**Researcher:** The target is a bacterial DUF4160 domain-containing protein.

Target sequence: MPTILNINGFRFVIWPSDHEPPHVHVFKGKGEAKVYIGSGEMAPSFVLIHDLTKREARQIWDIVAEHQNQLLNAWEGIHGNLDN

Starting nanobody: QVQLQESGGGLVQAGGSLRLSCVASGRSISDDRVVWFRQAPGKERKFVAAIGNRATAYAESVKGRFTISRDNAKNTVHLQMNSLKPEDTAVYYCHSMDFETLEQYWGKGTQVTVSS

Computed backbone of the complex, before any changes:
């Protein structure tokens, strides 16, 4: 799975997906999160968080918000706007 | 018992400004994702602005006009609304989500009415 972003030890990965809104998987050590990327019509939102601290979750949200356009472009390159 | 309370709504002429506040009691929201939503009569609730730790996100329709900020010392999030338009008329709701548990909390809303 190609890494889209690698920041502060967090790996942001976009998987081929079914009928969900644009989302990114984030990994650090044993920690994992799934985050809806959001858009001009939706804020970034956690779907799940496992084995990440509150501080790490805050960092992930900020990174997704700051890189939203890059992540959406990567999603679209992989999925062709299937869920828009 | 956790409560979110919005204030600062009212009637304003187009082009005017309002500053909304969302104050929390019962827990700290300094570690929450906080979002303003709005709902016009007969419409679905729509995203307006969000703030995480430091980063912000805005609905396209409000970019450049609205600014979300947080004051953790007062357990409060603000929405500064400038250059108001009649289409900004709605009830504005504050929403928070705990980054650790994903528990969500809603305020009761504050009315904003923008006359032409």
């Amino acid at each position: 799975m190609p890494t889209i972003l690698n920041i502060n030890g967090f790996r942001f990965v976009i998987w081929p997906s079914d009928h969900e809104p644009p989302h990114v998987h984030v990994f650090k050590g044993k920690g994992e999160a799934k985050v809806y990327i959001g858009s001009g019509e939706m804020a970034p939102s956690f779907v799940l968080i496992h084995d990440l601290t509150k501080r790490e979750a805050r960092q992930i949200w900020d990174i997704v918000a700051e890189h939203q356009n890059q992540l959406l472009n990567a999603w679209e390159g992989i999925h062709g706007n299937l869920d828009n | 018992q956790v409560q979110l309370q919005e204030s600062g709504g009212g009637l304003v002429q187009a082009g005017g400004s309002l500053r909304l506040s969302c104050v929390a009691s019962g827990r700290s929201i300094s570690d929450d994702r906080v979002v303003w939503f709005r709902q016009a009569p007969g419409k679905e609730r729509k995203f307006v602005a969000a703030i995480g730790n430091r980063a912000t996100a805005y609905a396209e329709s409000v970019k450049g006009r609205f600014t979300i900020s947080r004051d953790n010392a007062k357990n409060t999030v603000h929405l500064q609304m400038n250059s108001l338009k009649p289409e900004d008329t709605a009830v504005y709701y504050c929403h928070s989500m705990d980054f650790e548990t994903l528990e969500q909390y809603w305020g009761k809303g504050t009315q904003v009415t923008v006359s032409s």

**Modeller:** Every structure and binding outcome here is predicted, and none is measured.

**Researcher:** Is A55V, in the nanobody's CDR2, expected to enhance or reduce affinity?

**Modeller:** It is expected to reduce it. A55, numbered sequentially along the chain, rests against target D62 and E66, and its backbone hydrogen-bonds to D62. With valine, no reliable complex emerges, perhaps because its branched side chain fits poorly. The starting nanobody remains the working design.

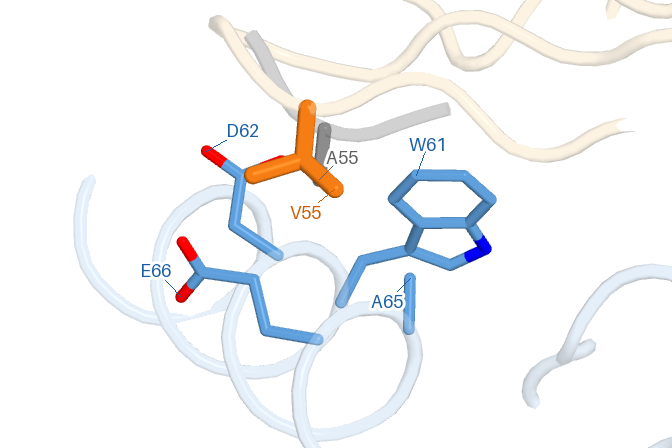
Binder A55V beside target W61, D62, A65 and E66, with the old side chain gray, the new one orange and target residues blue. Here and below, any dashes link polar atoms that lie close in one sampled model; the description keeps to bonds found in a majority of the models.

**Researcher:** Does A55G weaken binding?

**Modeller:** Yes, predicted binding falls sharply, and the nanobody's placement is uncertain. Glycine removes the methyl group that meets target D62 and E66, and may also loosen the loop.

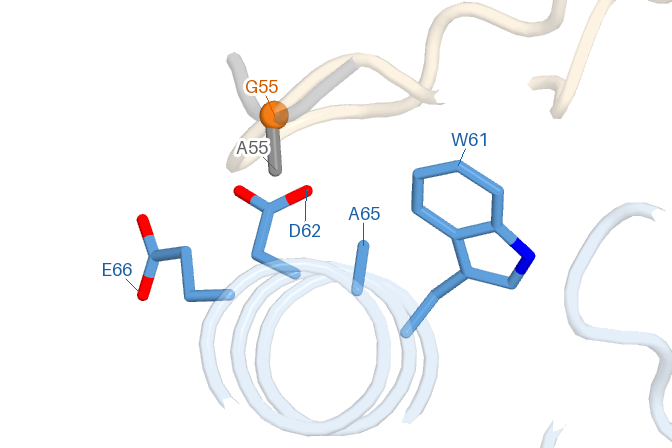
Binder A55G beside target D62 and E66.

**Researcher:** Summarise the binding consequence of N53D+R54T.

**Modeller:** Enhanced binding is predicted, and this becomes the working design. Both positions keep their backbone hydrogen bonds to target D62, and threonine adds another through its side chain. Aspartate lies against target R58 as asparagine did; its negative charge may suit that arginine, although the acidic D62 is also close. Neither substitution can be credited alone.

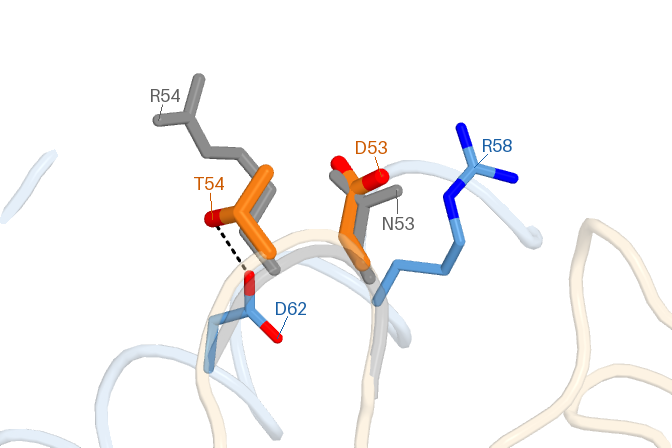
Binder N53D+R54T beside target R58 and D62.

**Researcher:** Should I51A+D53L raise or lower affinity?

**Modeller:** It is expected to lower it greatly, leaving no dependable binding mode. Binder I51 only grazes target W61, but may support the loop. Leucine at 53 replaces a polar group between the charged target residues R58 and D62. Either change could be responsible.

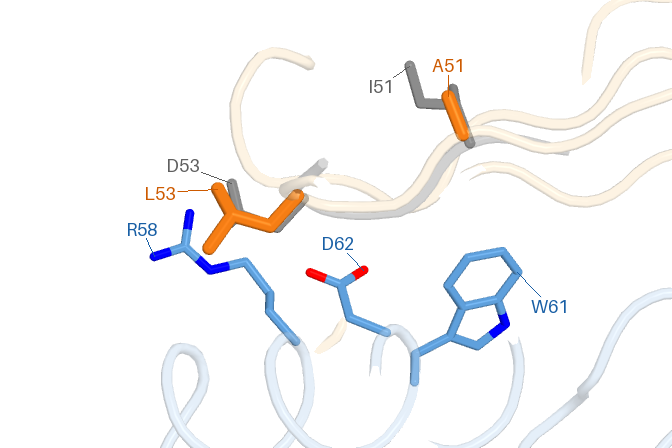
Binder I51A+D53L beside target R58, W61 and D62.

**Researcher:** Does A55V weaken binding in this working design?

**Modeller:** Yes, it is predicted to. Valine still touches target D62 and E66, but the backbone hydrogen bond to D62 disappears, suggesting that the extra bulk shifts the loop.

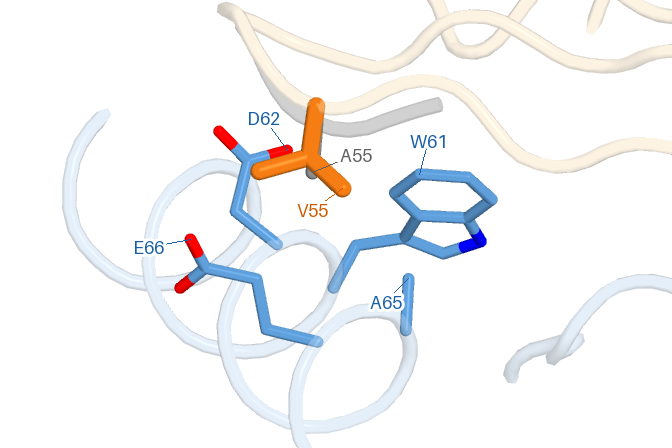
Binder A55V beside target D62 and E66.

**Researcher:** What is the binding consequence of G52F?

**Modeller:** Much weaker predicted binding. Binder G52 just brushes target W61 and D62, next to the stretch of backbone that bonds to D62. There may be no room for an aromatic ring, and the design finds no convincing placement.

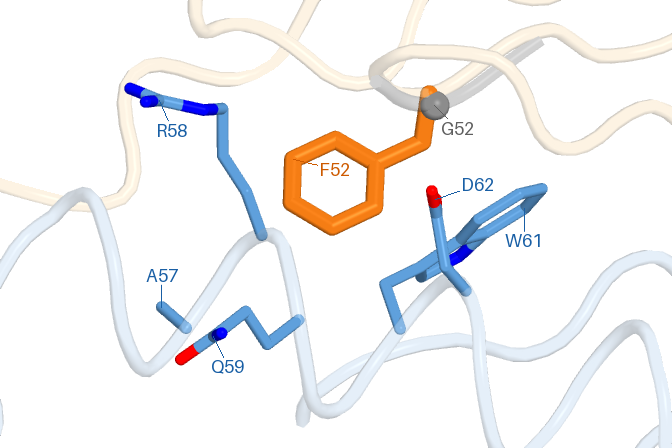
Binder G52F beside target R58, W61 and D62.

**Researcher:** Is G52P+L102K expected to enhance or reduce affinity?

**Modeller:** A large reduction is expected, with the complex left unresolved. Proline restricts the backbone where glycine allowed freedom. In CDR3, lysine puts a charge where leucine made hydrophobic contact with target I49. Their effects cannot be separated.

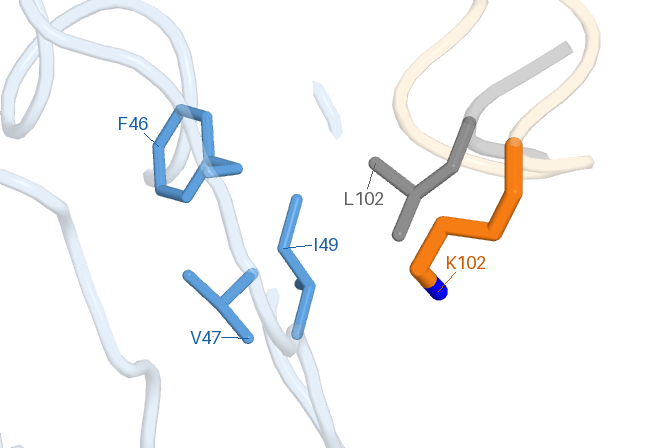
Binder L102K beside target F46, V47 and I49.

**Researcher:** Does A50D weaken binding?

**Modeller:** Yes, severely in the prediction. Binder A50 sits against target W61, whereas the aspartate design has no trustworthy fit. Burying a carboxylate against that ring would probably cost it its favorable interactions with water.

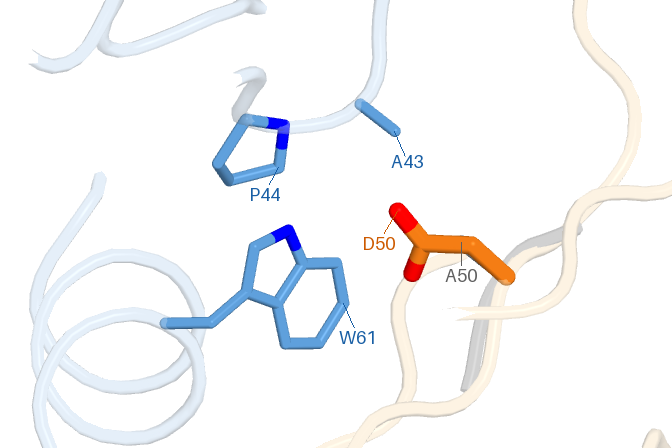
Binder A50D beside target A43, P44 and W61.

**Researcher:** Summarise what D31E, in CDR1, does to binding.

**Modeller:** Predicted binding is enhanced, and E31 joins the working design. Like aspartate, glutamate contacts target K54 and R58 and forms a salt bridge with R58. Meanwhile, target K54 switches its salt bridge from binder E100 to binder D98. The longer side chain may let these charges arrange more comfortably, but the contacts do not clearly explain the gain.

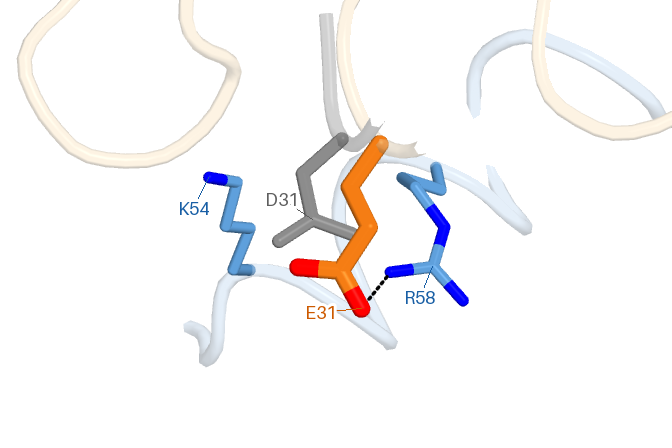
Binder D31E beside target K54 and R58.

**Researcher:** Should T54V+F99K raise or lower affinity?

**Modeller:** It is expected to lower it steeply, and no clear binding mode remains. Valine lacks the hydroxyl with which threonine bonds to target D62. Lysine replaces a ring nestled among target F46, A57, R58 and W61, bringing positive charge toward an already basic patch. Both changes plausibly hurt.

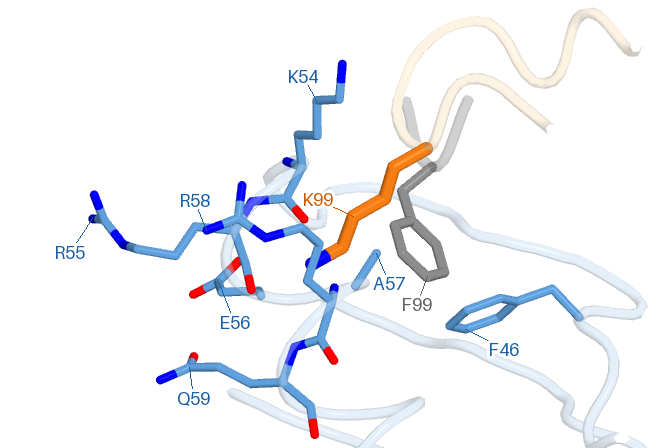
Binder F99K beside target F46, K54, A57 and R58.

**Researcher:** Does I51T+L102I weaken binding?

**Modeller:** Yes, modelled binding is weaker. Binder position 51 still skims target W61, and 102 still meets target I49, so the contacts offer no explanation.

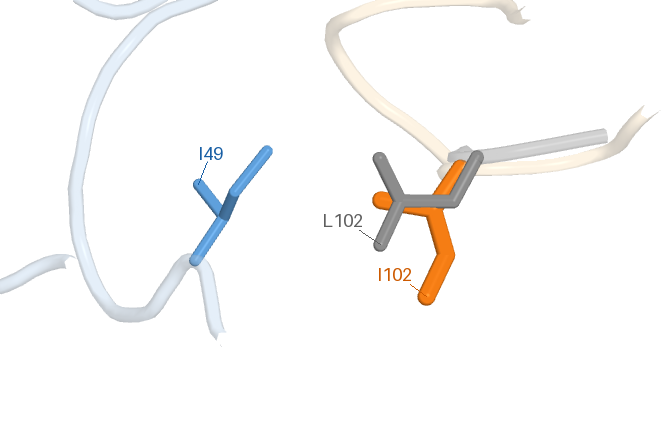
Binder L102I beside target I49.

**Researcher:** What is the binding consequence of A50S+Y58I?

**Modeller:** Greatly reduced binding is predicted, without a reliable complex. Serine brings a hydroxyl to the nonpolar contact with target W61. Binder Y58 hardly reaches target G40, though its ring may support the nanobody's own structure. The loss cannot be assigned to either.

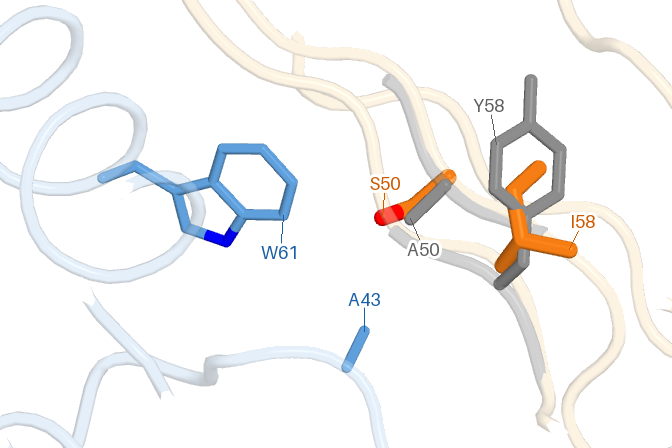
Binder A50S+Y58I beside target A43 and W61.

**Researcher:** With binder E31 in place, is A55V expected to enhance or reduce affinity?

**Modeller:** It is expected to reduce it. Here valine keeps both the backbone bond to target D62 and the packing against D62 and E66, while binder M97 gains contact with target F46. A lost hydrogen bond therefore cannot explain every valine result; a subtler mismatch in shape might.

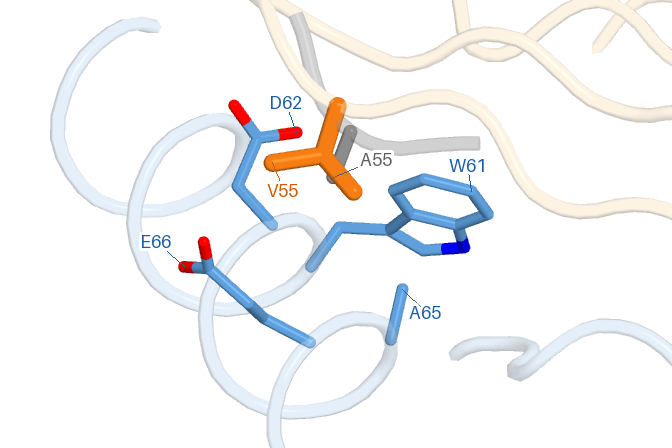
Binder A55V beside target D62 and E66.

**Researcher:** Does G52A weaken binding?

**Modeller:** Yes, predicted binding drops heavily, and the placement becomes doubtful. Even a methyl group appears unwelcome near target W61 and D62. Together with G52F, this suggests either very little space or a backbone shape that needs glycine.

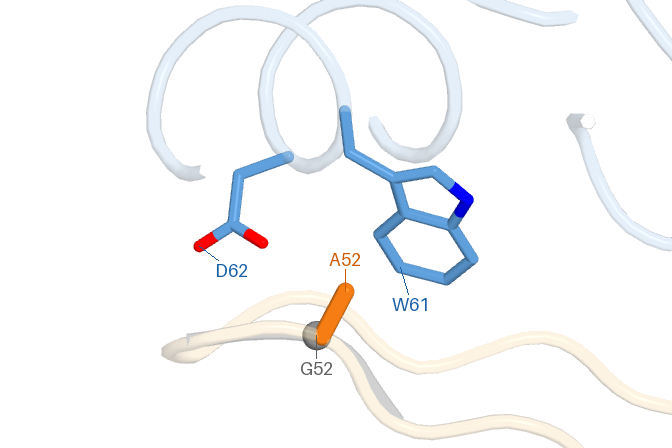
Binder G52A beside target W61 and D62.

**Researcher:** Summarise the binding consequence of G52S+F99M.

**Modeller:** Computed binding is far weaker, with no settled arrangement. Methionine is hydrophobic but lacks the flat ring that meets target F46 and W61. However, replacing binder G52 could account for the loss by itself, so this says little about methionine.

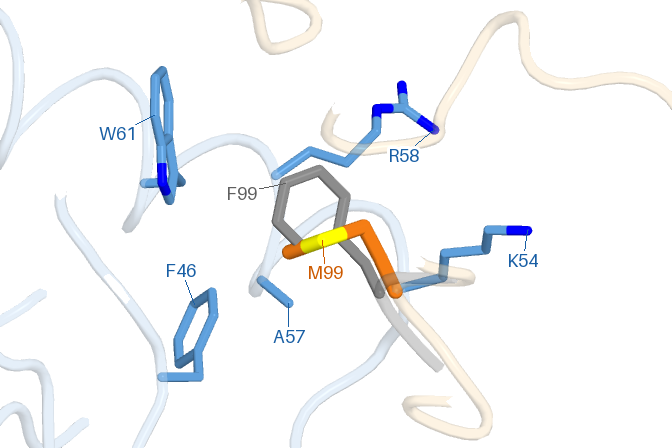
Binder F99M beside target F46, A57, R58 and W61.

**Researcher:** Is R33L, in CDR1, expected to enhance or reduce affinity?

**Modeller:** It is expected to enhance it greatly, and L33 enters the working design. Arginine lies against target W61 and hydrogen-bonds to the backbone of target P44. Leucine gives up that bond but keeps the W61 contact. It probably covers the ring without the cost of partly burying a charge.

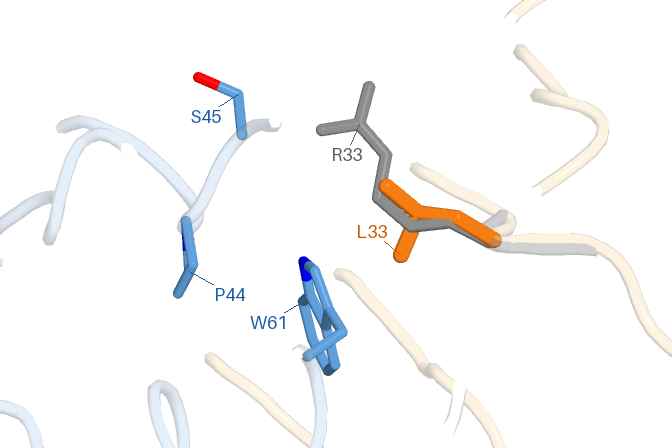
Binder R33L beside target P44, S45 and W61.

**Researcher:** Which design is best overall?

**Modeller:** The one carrying D31E+R33L+N53D+R54T. It is predicted to bind far better than the starting nanobody, and its interface is modelled with confidence.

Its sequence: QVQLQESGGGLVQAGGSLRLSCVASGRSISEDLVVWFRQAPGKERKFVAAIGDTATAYAESVKGRFTISRDNAKNTVHLQMNSLKPEDTAVYYCHSMDFETLEQYWGKGTQVTVSS

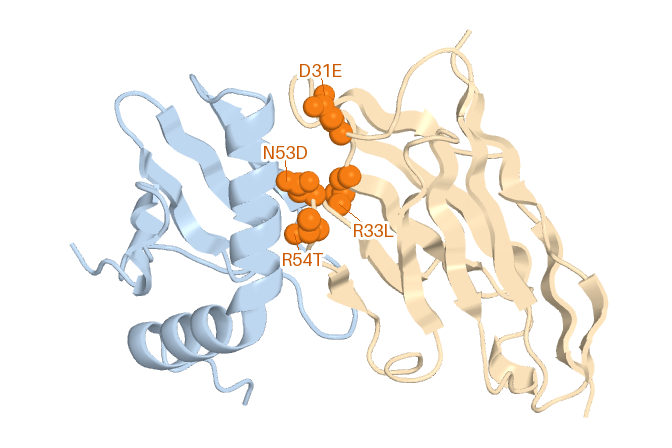
The final complex, with the target pale blue, the binder pale orange and the side chains of D31E+R33L+N53D+R54T as orange spheres.

**Researcher:** What does this target want from a binder?

**Modeller:** The predictions favor nonpolar side chains around target W61, supplied by binder L33, A50 and F99. On the flanks, binder L102 meets target I49, binder F47 covers target E41 to A43, and binder E60 bonds backbone to backbone with target G40.

They also favor acidic residues facing target K54 and R58. In the final model, binder E31 forms salt bridges with both, D53 with R58 and D98 with K54. Target D62 is held by the backbone of binder positions 53 to 55 and by the T54 hydroxyl, in a loop that prefers glycine at 52 and alanine at 55.

They argue against charge at binder positions 33 and 50, any side chain at 52, and valine or glycine at 55. Keeping binder I51, Y58, F99 and L102 looks prudent too, although their replacements appear only in paired substitutions.